# Substitutions in a minibinder against a DUF1877 family protein

The target is a DUF1877 family protein from Thermomonosporaceae. Its binding site combines a strand edge, hydrophobic side chains from helices and strands, and loops bearing acidic residues.

Target sequence: MIIEYYIAKDDAEAACVEPGMGGPERQGFDTLSAKSIDPCVALGTLESILTGRSFDEILADPRQCGSLDDSEEMGVVEASAVTVTDTLRDALASASVPHLQDVAKVWADTDELSGVVTPEVLGDFLKMFSDFAHGAVEKGERLYCWWTL

Starting binder sequence: QVDPRRFELSEEFEELFKLLFKVSQLFRKKRRKAPPGEPSELYQEARSERKDIKDEFIEEHLEPQ

Modelled complex:
Amino acid sequence: MIIEYYIAKDDAEAACVEPGMGGPERQGFDTLSAKSIDPCVALGTLESILTGRSFDEILADPRQCGSLDDSEEMGVVEASAVTVTDTLRDALASASVPHLQDVAKVWADTDELSGVVTPEVLGDFLKMFSDFAHGAVEKGERLYCWWTL
Amino acid sequence: QVDPRRFELSEEFEELFKLLFKVSQLFRKKRRKAPPGEPSELYQEARSERKDIKDEFIEEHLEPQ
Repeated sequence: MIIEYYIAKDDAEAACVEPGMGGPERQGFDTLSAKSIDPCVALGTLESILTGRSFDEILADPRQCGSLDDSEEMGVVEASAVTVTDTLRDALASASVPHLQDVAKVWADTDELSGVVTPEVLGDFLKMFSDFAHGAVEKGERLYCWWTL
Repeated sequence: QVDPRRFELSEEFEELFKLLFKVSQLFRKKRRKAPPGEPSELYQEARSERKDIKDEFIEEHLEPQ
């Protein structure tokens, strides 16, 4: 399983990642590879912890793991890409290192991750993700996630 | 210029995260078809299922306490 977060100017450019051509990294996009961090449930939990928003508020955003293509009704074996919310991008980009470390502690202690990952490992990921999100903000660009099984 | 980074857990958890990812994709499919206001319940169900899968995996594969 490969999961690549990537930066693109808009949804049209993001949708140009062609199936069977490898992921966004191979096609020249700025990427962050993160096998363990799914763009839907894991990022929804992260956004809630980082921003303090309710799940109702987060899931009301159509960019929360939003489709670029409705043909994704085929099984999990097909490559697909989704959007990431601008709220999460902005929160990651502006968070201080001490704040990210506190978020990492809470995130590592969630029911889904307890006993699997340490706050230190998640803190390292959040620093990488924060720097990645900052790069997108500096260019006025958005975050996406692509995967293949 | 970009310096792509890789974040990976140990190989023993790779199968776990593959199962958790499948639950997340099922949530995504259900949410797209749900009436407004229902996605939070579907999300909590997905989190609960992911927890159960994780707990069973730990019981079967990790060291005793």

The 65-residue binder meets this site with an N-terminal loop and two helices. All structures and effects come from computational prediction, and none is confirmed by experiment. Each mutant is built on and compared with the running best, initially the starting design.

## The target's Val116 loop and chain termini

Once Phe13 to Arg and Lys54 to Phe are adopted, the binder is predicted to bind far more loosely. Both original residues touch target Val116, and Lys54 also hydrogen-bonds to the backbone of target Asp111 and Ser114. Phenylalanine cannot donate these bonds, a possible cause, but the mutant cannot be placed reliably and the two effects are inseparable.

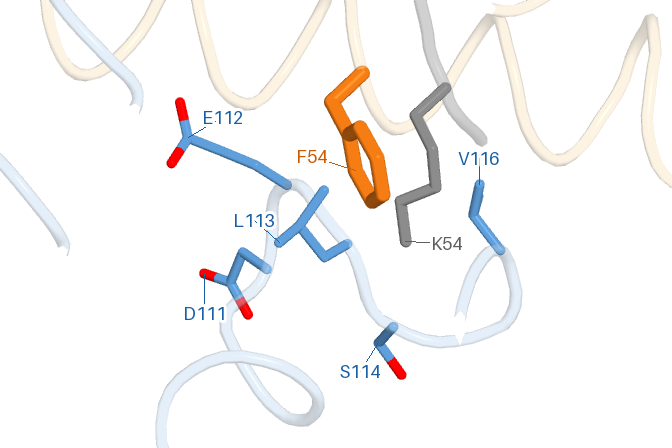
Lys54 to Phe is overlaid on the earlier pose near target Asp111, Glu112, Ser114 and Val116, with the old side chain gray, the new one orange and target residues blue. Only one of the repeated predictions is pictured each time, with dashes for its possible hydrogen bonds; the discussion ignores those that don't recur across predictions.

The expectation for Arg5 to Asn, Lys18 to Leu, Phe21 to Ile and Ile58 to His is that together they weaken binding. Binder Asn5 keeps the backbone pairing with target Ser33, and His58 still meets target Gly115. Ile21 stays against target Met1, Ile3, Trp147 and Leu149 but leaves Asp38, while Leu18 only grazes the surface. These modest changes identify no clear cause.

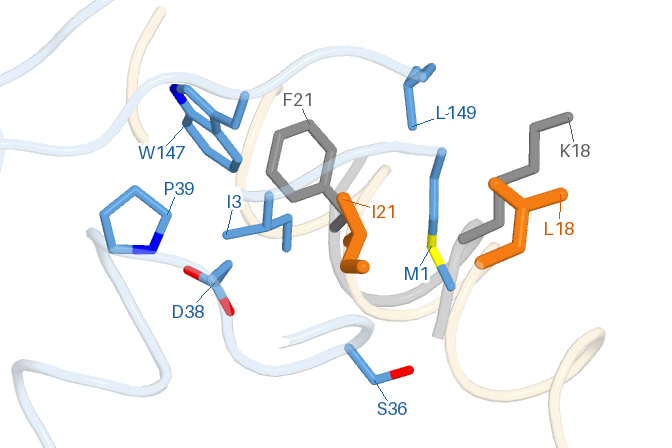
Phe21 to Ile and Lys18 to Leu are shown with target Met1, Ile3, Asp38, Trp147 and Leu149.

## The surface around target Asp38 and Val41, and its flanks

If the binder takes on Phe13 to Met, Glu14 to Gln, Ser40 to Asn and Arg50 to Asp, its predicted engagement is roughly preserved. Met13 and Asn40 maintain contact with target Val116 and Asp56, respectively. Asp50 gives up the salt bridges to target Asp38 and Glu112, suggesting that they are dispensable or offset elsewhere. The mutant is not retained.

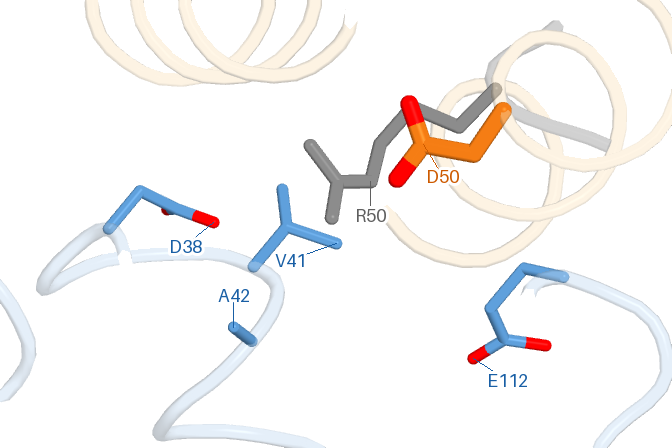
Arg50 to Asp is shown with target Asp38, Val41, Ala42 and Glu112.

In the mutant combining Phe17 to Val, Arg28 to Lys, Tyr43 to Arg and Lys54 to Val, the modelled hold on the target is far weaker. No dependable pose emerges, so only the old contacts offer clues. Arg43 would put a charge where tyrosine lies against target Val41, Phe55 and Leu59, and Val54 cannot replace lysine's hydrogen bonds.

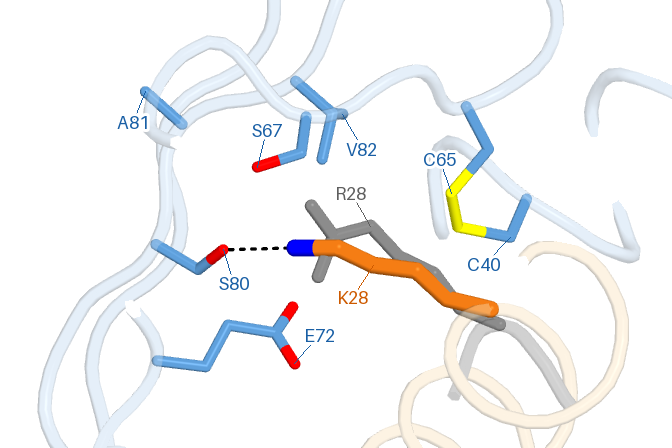
Arg28 to Lys is shown with target Cys40, Cys65, Ser67, Glu72 and Val82.

When Leu16 to Ile and Leu62 to Tyr are introduced, the predicted complex is weaker. In helix 1, Ile16 loses leucine's contact with target Val116, and its branching near the backbone may suit a helix less well. Binder position 62 has no persistent target contact in either form, so contacts cannot explain any part it plays.

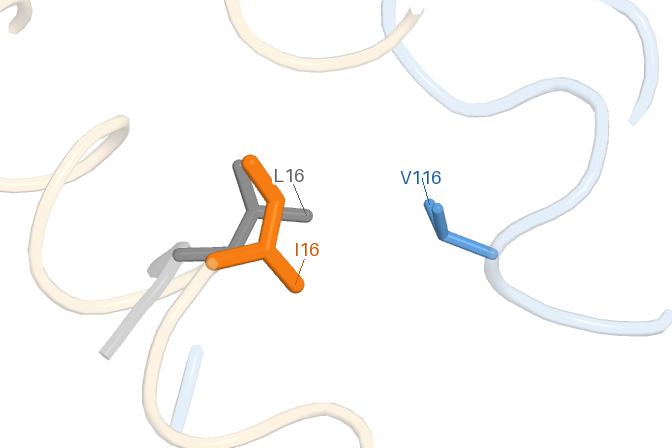
Leu16 to Ile is shown with target Val116.

Relative to the running best, Ser24 to His, Gln25 to Tyr, Arg28 to Ile and Gln44 to Asp make the computed interaction far weaker. Ile28 finds hydrophobic partners but forfeits hydrogen bonds to target Cys65 and Ser67 and a salt bridge to Glu72. Asp44 leaves target Phe55. The binder also shifts, possibly because His24 needs more room than serine against target Asp38 and Val41.

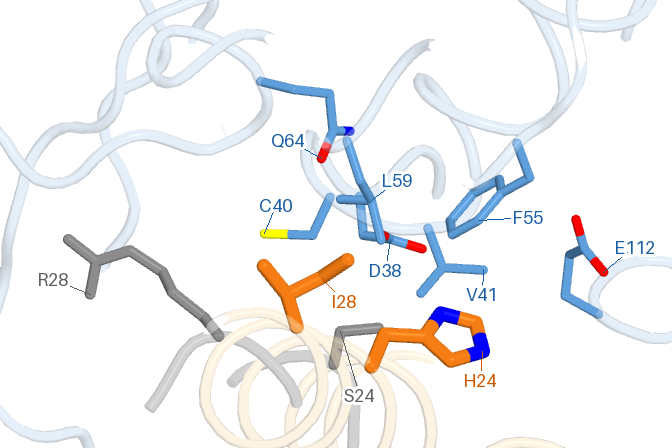
Arg28 to Ile and Ser24 to His are shown with target Asp38, Cys40, Val41, Phe55, Leu59 and Glu112.

Once Phe17 to Tyr and Phe21 to Leu are in place, the binder is expected to bind more loosely. Tyr17 adds target Met1 to its contacts with Ser36 and Val116, whereas Leu21 loses target Asp38. Binder Leu16 also parts from target Val116. Either the added hydroxyl or the smaller side chain could be responsible.

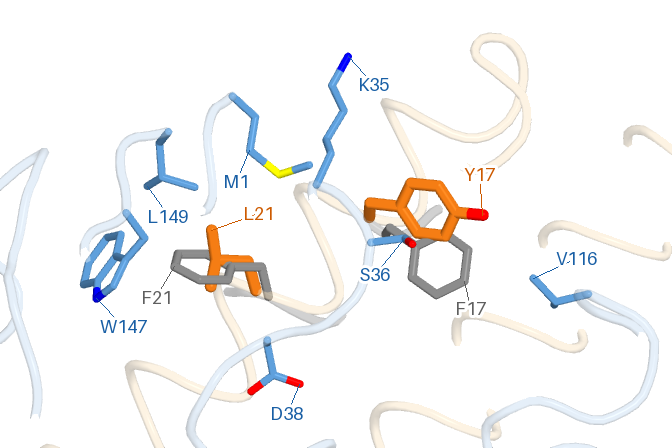
Phe21 to Leu and Phe17 to Tyr are shown with target Met1, Ser36, Asp38, Val116 and Trp147.

## Target Glu112 and the Phe55 and Leu59 patch

The prediction for Lys29 to Arg with Arg47 to Tyr is that binding weakens. Arg29 gains a salt bridge to target Glu72. In helix 2, Tyr47 exchanges a salt bridge to target Glu112 and contact with Phe55 for a hydrogen bond to the target's Asp111 backbone. Arginine may better suit a position between acidic and aromatic neighbours.

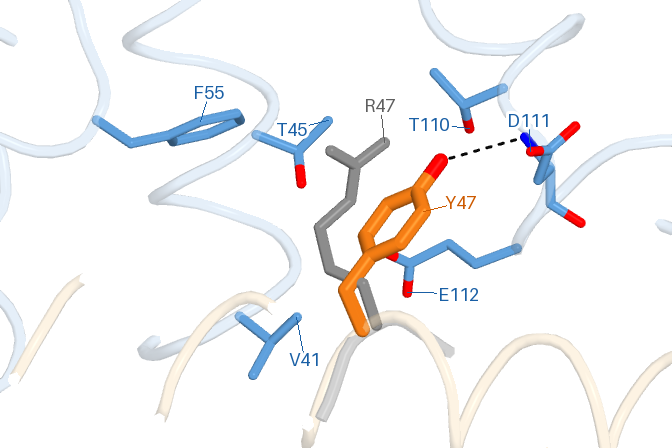
Arg47 to Tyr is shown with target Thr45, Phe55, Asp111 and Glu112.

If the binder takes on Leu20 to Trp and Tyr43 to Phe, its engagement is predicted to be enhanced. Leu20 in helix 1 has no lasting target contact, whereas the larger tryptophan reaches target Glu112, Leu113 and Val116. Phe43 sheds tyrosine's hydrogen bonds but stays against target Val41, Gly44, Phe55 and Leu59. The surface newly covered by tryptophan is a plausible source of the gain, although neither substitution is tested alone. This mutant becomes the running best.

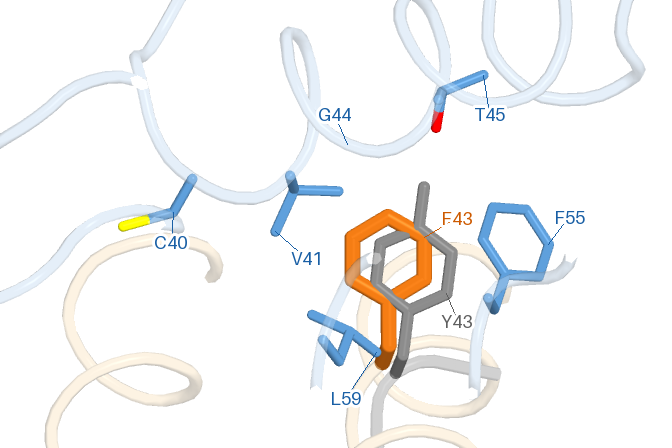
Tyr43 to Phe is shown with target Val41, Gly44, Thr45, Phe55 and Leu59.

In the mutant with Arg31 to Gln and Pro39 to Met, the computed hold on the target is essentially unchanged. Gln31 keeps hydrogen bonds to target Gln64 while losing those to the backbone of Leu59 and Asp61. Met39 rests on target Leu59 as proline does. The surviving contacts appear sufficient, but neither substitution is carried forward.

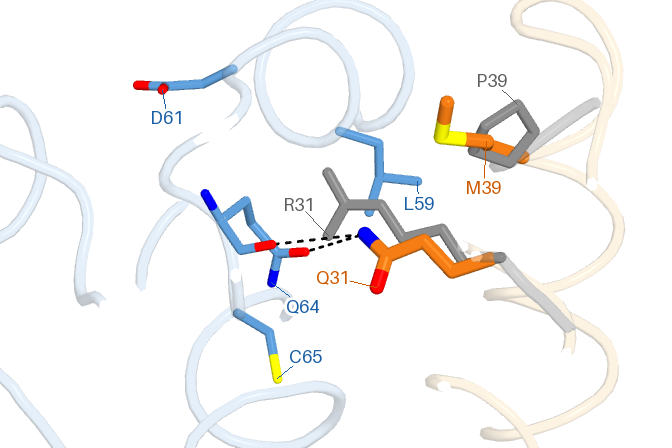
Arg31 to Gln and Pro39 to Met are shown with target Leu59, Asp61, Gln64 and Cys65.

## The rim and centre of the helical interface

When Arg5 to Leu, Lys22 to Gln, Arg32 to Glu and Lys54 to Arg are introduced, the modelled complex is far weaker. Arg54 preserves the hydrogen bonds to the target backbone. Leu5, however, loses a salt bridge to target Asp30, Gln22 leaves target Leu149, and Glu32 trades target Glu73 for Ser67. Reduced positive charge facing an acidic target may explain the decline.

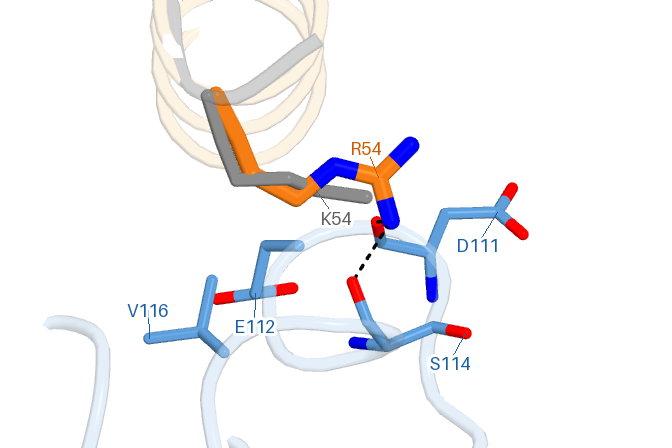
Lys54 to Arg is shown with target Asp111, Glu112, Ser114 and Val116.

Relative to the running best, Ser24 to Ala and Arg28 to Asn make the predicted interaction neither clearly stronger nor weaker. Ala24 fits against target Asp38, Val41 and Trp147 without serine's hydrogen bond. Asn28 loses the salt bridge to target Glu72 but stays against Cys40 and hydrogen-bonds to the Cys65 backbone, so a shorter polar residue seems adequate. The running best stands.

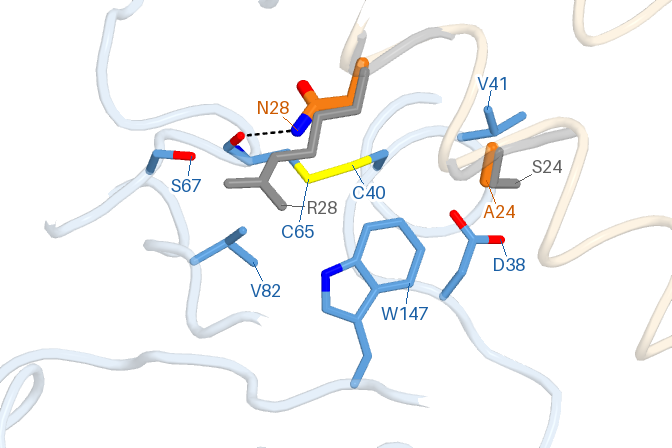
Arg28 to Asn and Ser24 to Ala are shown with target Asp38, Cys40, Val41, Cys65 and Trp147.

Once Ser24 to Ala, Pro36 to Glu, Pro39 to Lys and Lys51 to Ala are adopted, the binder is predicted to bind more tightly. The contacts explain little: Ala24 keeps its neighbours, Glu36 only brushes target Leu59 and Ala60, Lys39 retains target Leu59, and Ala51 adds target Glu112. Replacing two prolines in helix 2 and adding alanines may instead favor the helical fold. All four substitutions enter the running best.

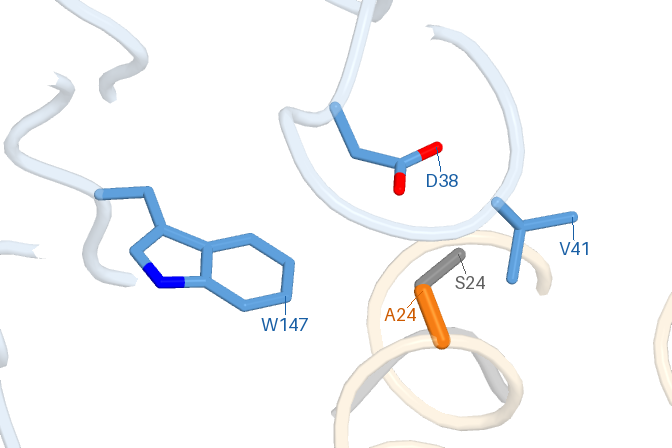
Ser24 to Ala is shown with target Asp38, Val41 and Trp147.

The expectation for Lys18 to Arg with Arg50 to Gln is that binding stays about the same. Arg18 makes only glancing contact with target Leu149, and Gln50 keeps target Val41 without the salt bridges to Asp38 and Glu112. As with aspartate at this position, those bridges appear to contribute little. The pair is not kept.

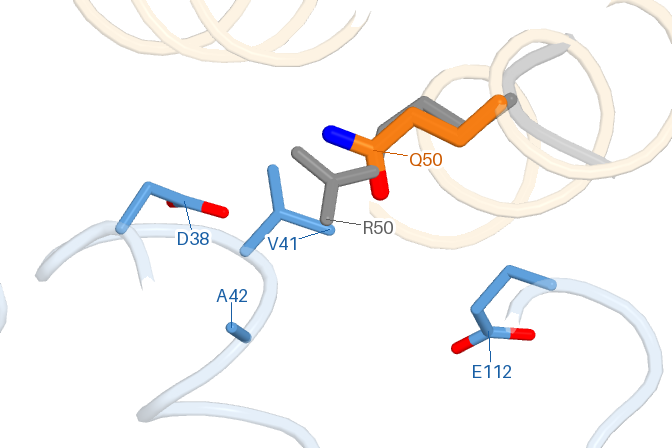
Arg50 to Gln is shown with target Asp38, Val41, Ala42 and Glu112.

## The target's Trp147 patch and strand edge

If the binder takes on Phe21 to Leu and Gln25 to Met, its computed engagement is largely preserved. Leu21 loses target Thr148, while Met25 extends from target Trp147 to Val77, Thr148 and Leu149. Methionine may compensate for the smaller leucine, or leucine may simply be tolerated here. The running best is unchanged.

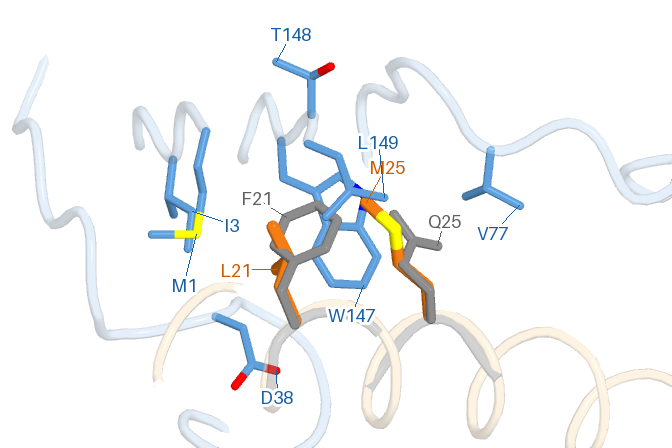
Phe21 to Leu and Gln25 to Met are shown with target Met1, Val77, Trp147, Thr148 and Leu149.

In the mutant carrying Arg6 to Tyr, Leu9 to Asn, Ala24 to Leu and Phe43 to Leu, the predicted hold on the target is far weaker. The binder's loop loses its salt bridge to target Glu25, the contact between position 9 and target Val117, and its backbone pairing with target Ser33. Leu24 leaves target Val41 and Trp147, and Leu43 leaves target Gly44. Both loop displacement and crowding at position 24 may contribute, and the mutant is discarded.

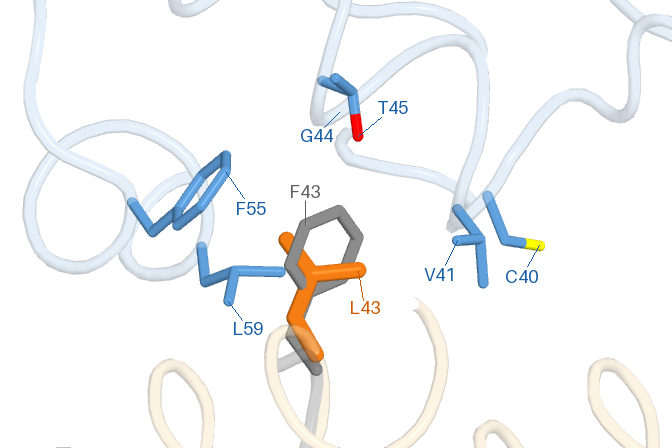
Phe43 to Leu is shown with target Val41, Gly44, Phe55 and Leu59.

## The whole interface

The overall best design carries Leu20 to Trp, Ser24 to Ala, Pro36 to Glu, Pro39 to Lys, Tyr43 to Phe and Lys51 to Ala. Its interface is modelled with confidence, and its predicted binding is far better than that of the starting design.

Final binder sequence: QVDPRRFELSEEFEELFKLWFKVAQLFRKKRRKAPEGEKSELFQEARSERADIKDEFIEEHLEPQ

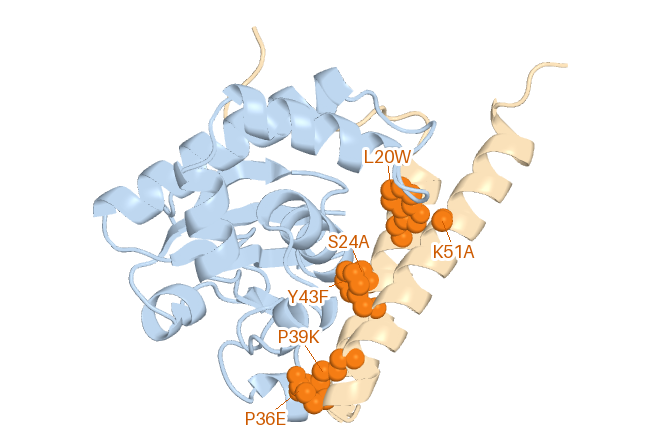
The final complex is shown with the target pale blue, the binder pale orange and side chains that differ from the start as orange spheres.

The predictions favor a binder loop that pairs its backbone with target Ser33, sets Phe7 against target Ile37, Val121, Phe125 and Met128, and offers Arg5 and Arg6 to nearby acids. Along the binder's helices, they favor large hydrophobic side chains: Phe17 and Trp20 by target Val116, Phe21 by target Trp147, and Phe43 among target Val41, Phe55 and Leu59. Binder position 24 is best kept small, 28 polar, 47 positive, and 54 able to donate hydrogen bonds to the target backbone. Helix-forming residues appear preferable to proline early in helix 2, while positions 31 and 50 tolerate losing arginine.

Because every mutant combines substitutions, these preferences remain inferences. The predictions favor designs that avoid bulk at binder position 24, charge at 13 or 43, a hydrophobic residue at 54, disruption of the N-terminal loop, and a broad loss of positive charge facing this acidic site.